Swapping residues in a nanobody against a bacterial HPt protein

The target is a bacterial HPt (histidine-containing phosphotransfer) domain-containing protein: MTLDDLIAFGANVDEGLSRCMNNETFYLRLVESLKGEKGFESLQTAIAAGDLDAAFEAAHALKGVLGNLSITPLYEPVSEITELLRVKQDANYPALVDAIMLKWNEFLAL

The starting nanobody, numbered sequentially along its chain, is: EVQLVESGGGLVQTGGSLRLSCTASGSLSSLFSMGWYRQVPGTQYELVAGISNGDITGYEDSVKGRFTISRDNAKNTLYLQMNSLKPEDTGMYYCAGTEPNSSGISWGQGTQVTVSS

Co-folded model of the target and the binder:
Amino acid sequence: MTLDDLIAFGANVDEGLSRCMNNETFYLRLVESLKGEKGFESLQTAIAAGDLDAAFEAAHALKGVLGNLSITPLYEPVSEITELLRVKQDANYPALVDAIMLKWNEFLAL
Amino acid sequence: EVQLVESGGGLVQTGGSLRLSCTASGSLSSLFSMGWYRQVPGTQYELVAGISNGDITGYEDSVKGRFTISRDNAKNTLYLQMNSLKPEDTGMYYCAGTEPNSSGISWGQGTQVTVSS
């Protein structure tokens, strides 16, 4: 993938670069390594099983990595579901996860 | 704010080795990314090697296979092992690090590396 691909996806690449020593190659290696992330599948599985504790653990870990790389279209909905799961608030968790997974599949195609 | 202190620079002959060290005032494990910059005379600063908190590494093309970045969280120290040194590696080497969800880079004061022919 390229920086232009990430900009078109909606990532804040200036912010992400600042956390990766302002080095494009290093930033892109870290973002490419995100494609191997298992947390999205773990979150989806946990929500399907109704295991809100496992779902929180998955979402919280994803929020950290997405925030540091400034992958805003994934960070924002993952941050939202993380806070709902933290307090186990009533929410349509399957719908929230479905929206996250659609964005995740778009990211994987970059 | 993290403070970084470099050591290990010096004069070495072509083909020789040096190991640079960088210690942090806080915990090195709290940084998101860290690395080594250099300024070779007549050039701009460039990232020589970087390492993330998940141990993903990146190297500048001219040092691949010769330099190795690593960290030792127990000693709170970042390392740069430099092998097969060349005169073009001569320059000022800086340790650098970033904190999670911050846009700022913390820099050390630098350590000089001089490679003689």
């Amino acid at each position: 993938m390229t920086l232009d691909d990430l900009i078109a996806f909606g990532a804040n690449v200036d912010e992400g670069l600042s956390r990766c020593m302002n080095n494009e190659t290093f930033y892109l290696r870290l973002v490419e390594s995100l494609k191997g992330e298992k947390g999205f599948e773990s979150l989806q599985t946990a929500i399907a099983a109704g295991d809100l504790d496992a779902a929180f653990e998955a979402a919280h870990a994803l929020k950290g990595v997405l925030g540091n790389l400034s992958i805003t279209p994934l960070y924002e909905p993952v941050s939202e579901i993380t806070e709902l799961l933290r307090v186990k608030q009533d929410a349509n968790y399957p719908a929230l996860v479905d929206a996250i997974m659609l964005k995740w599949n778009e990211f994987l195609a970059l | 704010e993290v403070q970084l202190v470099e050591s290990g620079g010096g004069l070495v002959q072509t083909g020789g080795s040096l190991r640079l060290s960088c210690t942090a005032s806080g915990s090195l494990s709290s940084l998101f990314s860290m690395g080594w910059y250099r300024q070779v005379p007549g050039t701009q600063y460039e990232l020589v090697a970087g390492i993330s908190n998940g141990d993903i590494t990146g190297y500048e093309d001219s040092v691949k296979g010769r330099f190795t970045i690593s960290r030792d969280n127990a000693k709170n120290t970042l390392y740069l092992q430099m092998n097969s040194l060349k005169p073009e590696d001569t320059g000022m080497y800086y340790c650098a690090g970033t904190e999670p969800n911050s846009s700022g880079i913390s820099w050390g004061q630098g350590t000089q590396v001089t490679v003689s022919s």

All structures and changes in binding described here are computed predictions, and none has been confirmed by measurement.

Q: Verdict on F32->Q + S33->G? In the binder's CDR1, F32 rests against target R19, L30, N68 and L69, while binder S33 touches target F26 and hydrogen-bonds to the R19 backbone.

A: Predicted to be detrimental, so the starting design stays. The variant has no reliable pose. Losing an aromatic ring beside two leucines may cost nonpolar contact, and glycine may loosen the loop, but the two effects cannot be separated.

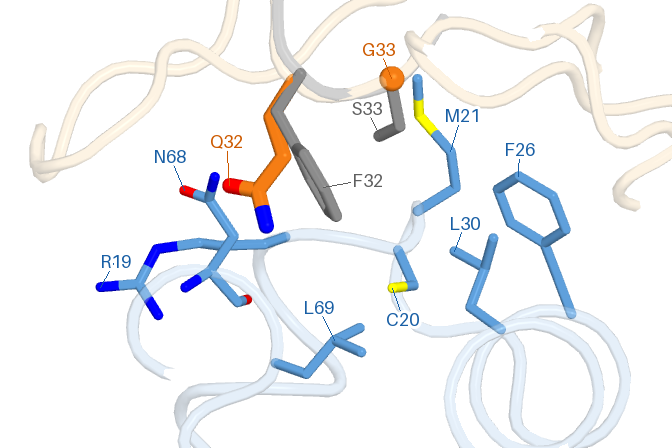
F32->Q + S33->G laid onto the earlier pose near target R19, F26 and L30, with old side chains gray, new ones orange and target residues blue. In every panel, a dashed line is a polar contact in that particular model; the description keeps to bonds found in a majority of the models.

Q: Does I56->Y + S103->H improve predicted affinity? Binder I56, in CDR2, lies against target L30 and S33, and binder S103, in CDR3, grazes target S18.

A: No, predicted affinity drops, and neither swap is kept. The new contacts are uncertain. Tyrosine may fit less neatly than isoleucine against this helix, though the histidine could also be responsible.

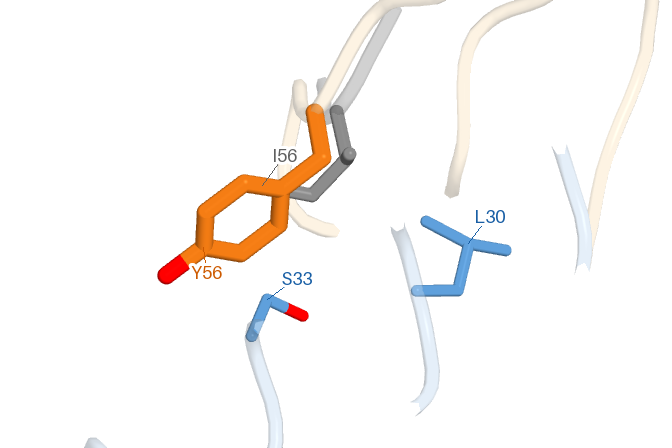
I56->Y beside target L30 and S33.

Q: Is this binder improved by P100->Q + N101->M? In its CDR3, P100 brushes target R19 and N68, and the backbone of N101 hydrogen-bonds to target N68.

A: It appears so, by a large predicted margin, and this becomes the best design so far. M101 keeps the backbone bond and adds packing against target G67 and N68, while Q100 only skims N68. Binder S33 and A96 ease away from target F26 and M21, respectively. Methionine's flexible, nonpolar chain covering the helix is the likely gain, although neither swap is tested alone.

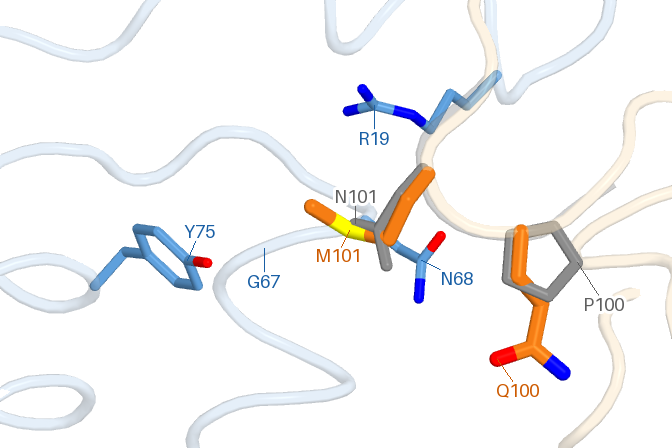
P100->Q + N101->M with target R19, G67, N68 and Y75.

Q: Verdict on I51->W + S102->V? Binder I51, in CDR2, just reaches target F26, and binder S102, in CDR3, hydrogen-bonds through its backbone to target R19.

A: Strongly detrimental in the prediction, so both are dropped. No dependable pose emerges. Tryptophan may be too large for its place in the nanobody, or branched valine may distort the loop facing R19.

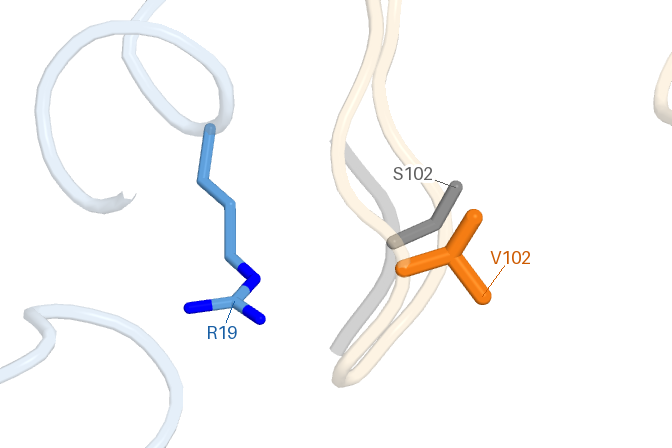
S102->V next to target R19.

Q: Could you tell me whether A96->W + T98->W improves affinity? In the binder's CDR3, A96 now grazes target M21, while T98 contacts target R19 and hydrogen-bonds to the S18 backbone.

A: No, computed affinity drops sharply, and the pair is discarded. The binder cannot be placed with confidence. Two large rings probably overfill the space that receives target R19 and M21.

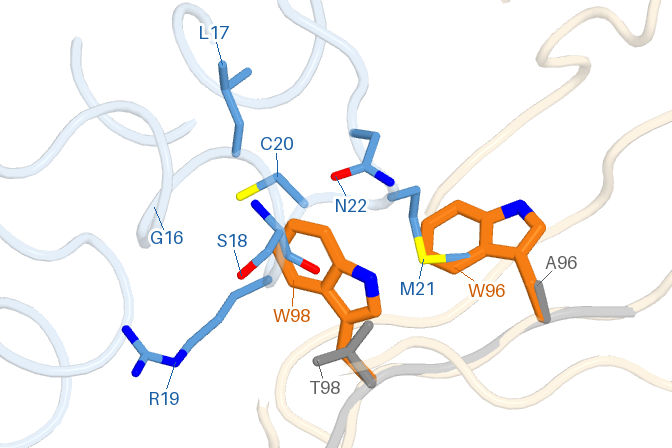
A96->W + T98->W laid onto the earlier pose, with target G16 through N22.

Q: Is the binder improved by M34->F + S52->F + G58->L? Its CDR1 residue M34 skims target M21. In CDR2, S52 sits against target L30, and G58 lightly touches target F26 and R29.

A: It appears not; predicted binding worsens greatly, and the best design so far stands. With no trustworthy pose, the cause stays open. One possibility is that phenylalanine cannot fit where a small serine already meets L30.

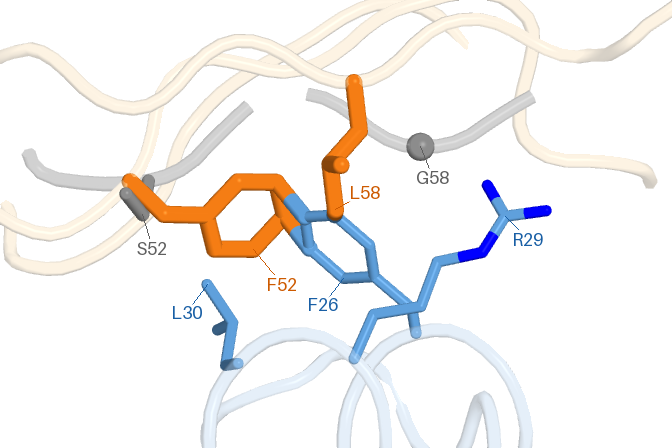
S52->F + G58->L near target F26, R29 and L30.

Q: Verdict on F32->W + I51->V + I56->V? Binder F32 contacts target R19, L30, N68 and L69. In CDR2, I51 brushes target F26, and I56 now leans on target R29 and L30.

A: Predicted to be very detrimental, and none is kept. W32 retains R19, N68 and L69 and adds a hydrogen bond to the R19 backbone, but loses L30. V51 still brushes F26, and V56 meets target L30 and S33. The larger ring may sit less well, or the shorter valines may bury less surface; the added bond evidently does not compensate.

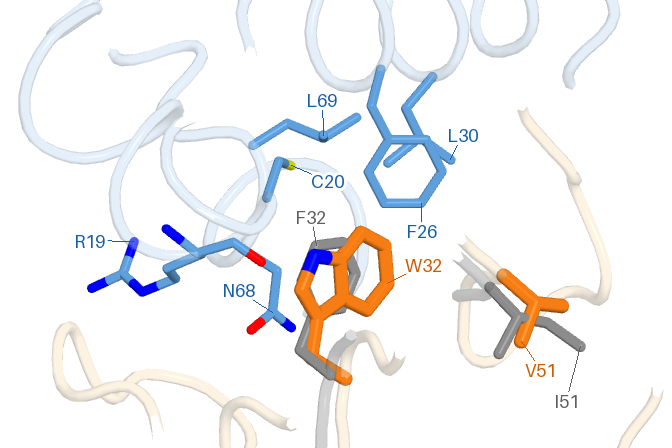
F32->W + I51->V among target R19, F26, L30, N68 and L69.

Q: Would F32->N + S102->Y raise affinity? Binder F32 spans target R19, L30, N68 and L69, and binder S102 makes a backbone hydrogen bond to R19.

A: No, modelled affinity falls steeply, and the swaps are set aside. The pose is unresolved. Small, polar asparagine is plausibly a poor partner for the leucines, though tyrosine may also disturb CDR3.

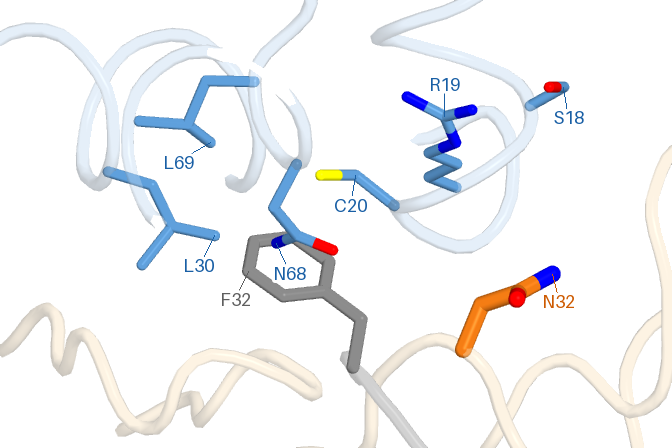
F32->N with target R19, L30, N68 and L69.

Q: Is this binder improved by S33->P + I51->T + A96->I? Binder S33 hydrogen-bonds to the backbone of target R19, while I51 and A96 make glancing contact with target F26 and M21, respectively.

A: It appears not; binding is expected to be much worse, so nothing carries forward. No new contacts can be assigned. Proline restricts the backbone and removes its amide hydrogen, which could reshape CDR1, but either other swap may contribute.

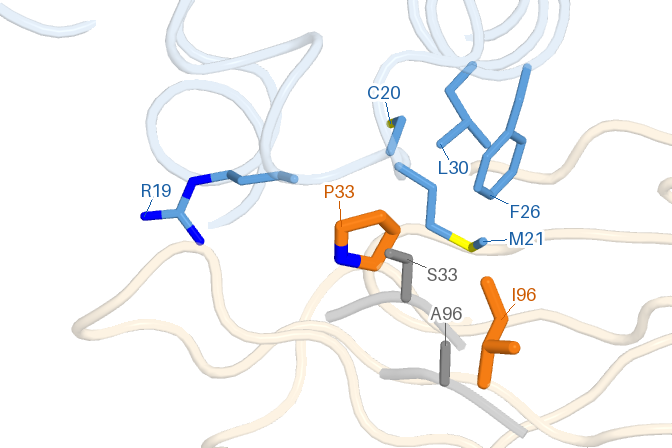
S33->P + A96->I near target R19, M21 and F26.

Q: Verdict on G50->W + A96->Y? Binder G50, in CDR2, hardly touches target F26, and binder A96, in CDR3, only just meets target M21.

A: Highly detrimental by prediction, and both are rejected. The complex has no settled arrangement. These small residues may leave room that F26 and M21 need, so light contact need not mean there is a cavity to fill.

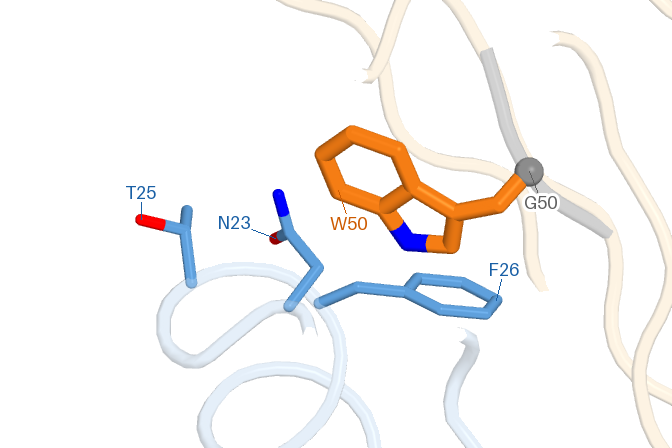
G50->W laid onto the earlier pose beside target N23, T25 and F26.

Q: Does G50->R + S52->N + S103->G improve affinity? Binder G50 grazes target F26, binder S52 rests on target L30, and binder S103 skims target S18.

A: No, predicted affinity drops a long way, leaving the best design so far unchanged. The pose is too uncertain to show why. A long, charged arginine may suit the space beside F26 poorly, but this round does not isolate it.

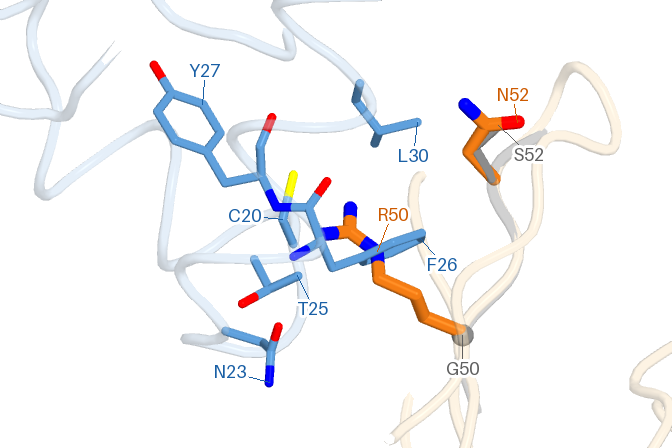
G50->R + S52->N laid onto the earlier pose near target N23, F26 and L30.

Q: Is the binder improved by F32->A + S33->P? Its F32 lies against target R19, L30, N68 and L69, and its S33 hydrogen-bonds to the R19 backbone.

A: It appears not; computed binding is far weaker, and the pair is dropped. No credible pose is found. Alanine removes the ring altogether, and proline may strain the neighbouring backbone, so either could undermine CDR1.

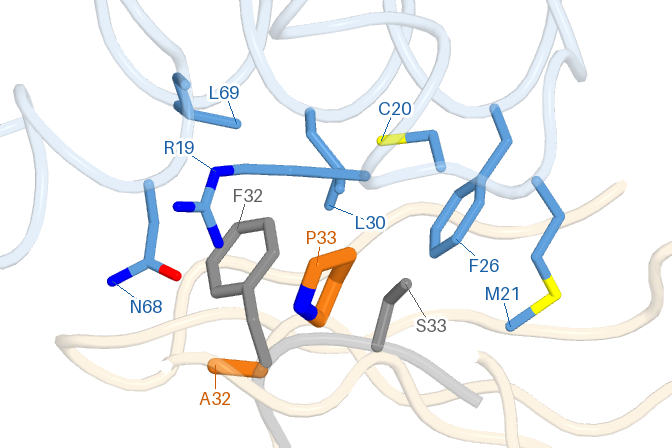
F32->A + S33->P with target R19, F26, L30, N68 and L69.

Q: Verdict on F32->T + T98->S? Binder F32 touches target R19, L30, N68 and L69, and binder T98 meets target R19 and hydrogen-bonds to the S18 backbone.

A: Predicted to be severely detrimental, so neither stays. The binder shifts. T32 holds only R19, bonding to its backbone, while S98 contacts target R19 and M21 and bonds to the S18 and M21 backbones. Binder Y37 trades its hydrogen bond to target M21 for one to N23, and I56 gains target V65. Binder L47 loses target N23, and S52 loses target L30. The new polar contacts seem a poor exchange for the ring's broad packing.

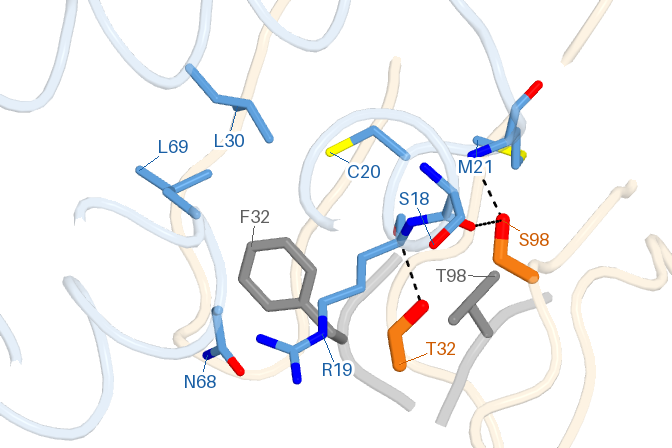
F32->T + T98->S among target S18, R19, M21, L30, N68 and L69.

Q: Can you say whether F32->Y + T57->L + G58->R improves affinity? Binder F32 contacts target R19, L30, N68 and L69. In CDR2, the T57 backbone hydrogen-bonds to target R29, and G58 brushes target F26 and R29.

A: No, expected affinity falls heavily, and all three are discarded. There is no reliable structure to inspect. Tyrosine's hydroxyl may be awkward near the leucines, or the new arginine may repel target R29.

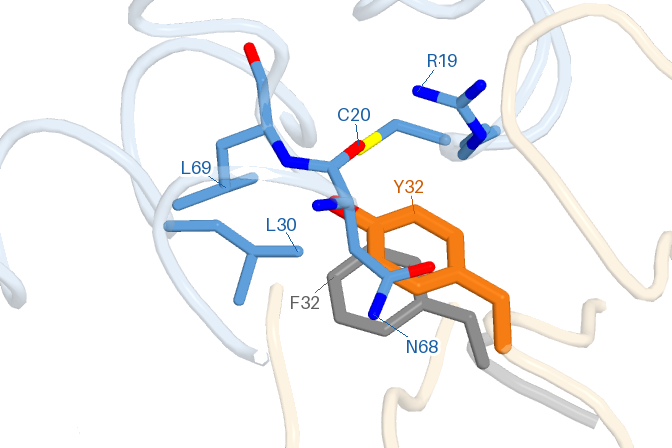
F32->Y laid onto the earlier pose with target R19, L30, N68 and L69.

Q: Is this binder improved by G50->F + A96->M? Binder G50 and A96 lie at the edge of contact with target F26 and M21, respectively.

A: It appears not; predicted binding worsens, and the swaps are not kept. F50 does settle against F26, as does binder S33, and M96 meets M21, but binder I105 loses its hold on M21. The added contacts do not explain the decline, though crowding would fit the other results at these positions.

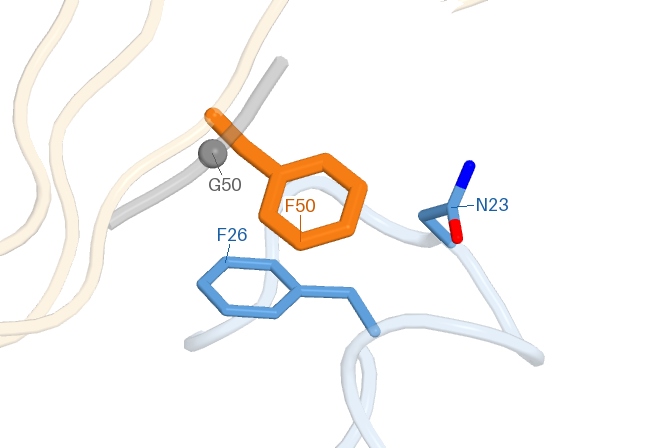
G50->F beside target N23 and F26.

Q: Verdict on G54->R + G58->Y? In the binder's CDR2, G54 has no lasting contact with the target, and G58 grazes target F26 and R29.

A: Predicted to be beneficial, making this the best design so far. R54 forms a salt bridge with target E37, Y58 lies across target N23, T25 and F26, and binder S33 regains F26. Both swaps plausibly extend the interface, one by pairing charges and the other by covering a partly polar surface with a ring. Their separate shares are unknown.

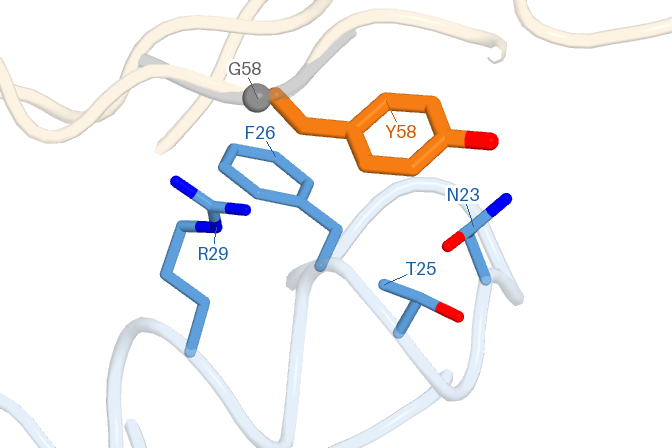
G58->Y with target N23, T25, F26 and R29.

Q: Does S29->A + S33->V + T98->V improve affinity? In the binder's CDR1, S29 makes no steady contact, while S33 touches target F26 and hydrogen-bonds to the R19 backbone. In CDR3, T98 now simply rests on target R19.

A: Yes, predicted affinity improves, and all three are kept. V33 gives up the hydrogen bond but contacts target M21 and F26, V98 contacts target R19 and M21, and A29 remains uninvolved. Binder F32 gains target C20 and S103 bonds to target S18, while binder S102 loses its bond to R19 and I105 leaves M21. The valines probably give M21 snugger nonpolar surroundings, though no swap is isolated.

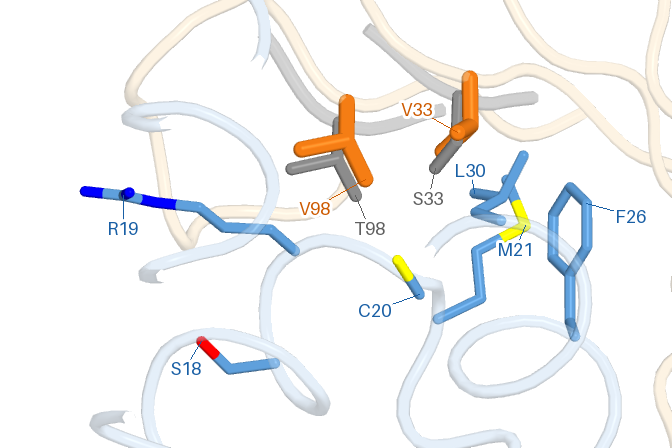
S33->V + T98->V around target R19, C20, M21 and F26.

The best design overall carries S29->A + S33->V + G54->R + G58->Y + T98->V + P100->Q + N101->M. It has a confidently modelled interface and is predicted to bind far better than the start: EVQLVESGGGLVQTGGSLRLSCTASGSLASLFVMGWYRQVPGTQYELVAGISNRDITYYEDSVKGRFTISRDNAKNTLYLQMNSLKPEDTGMYYCAGVEQMSSGISWGQGTQVTVSS

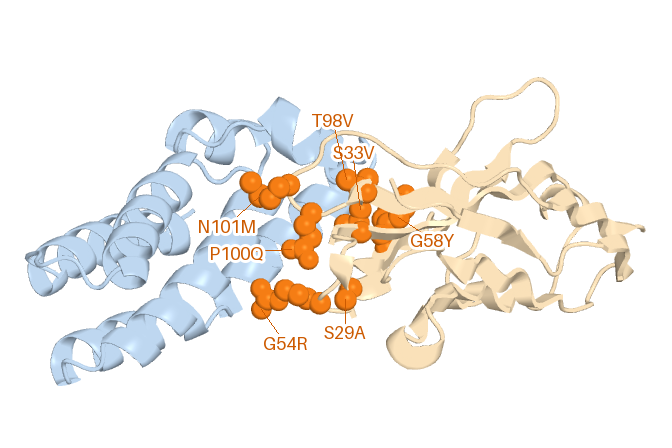
The final complex, with the target pale blue, the binder pale orange and side chains that differ from the start as orange spheres.

The predictions favor a binder that closely surrounds target R19, C20, M21 and F26. Phenylalanine at binder position 32 links this patch to target N68 and L69, and every replacement fares worse, though always alongside other swaps. Compact nonpolar side chains suit positions 33 and 98. Framework Y37 and L47 also enclose M21, with Y37 bonding to its backbone.

Around that centre, the favored binder has methionine at 101 against target G67, N68 and Y75, arginine at 54 opposite target E37, and tyrosine at 58 covering target T25 and F26 while hydrogen-bonding to N23. It keeps S52 and I56 on target L30, the T57 backbone bonded to target R29, and S103 bonded to target S18.

The predictions disfavor combinations that enlarge binder positions 50, 52 or 96, put tryptophan at 98 or proline at 33, or replace F32 or I51. Added size appears best tolerated at the rim of the interface, while the centre favors a close fit without extra bulk.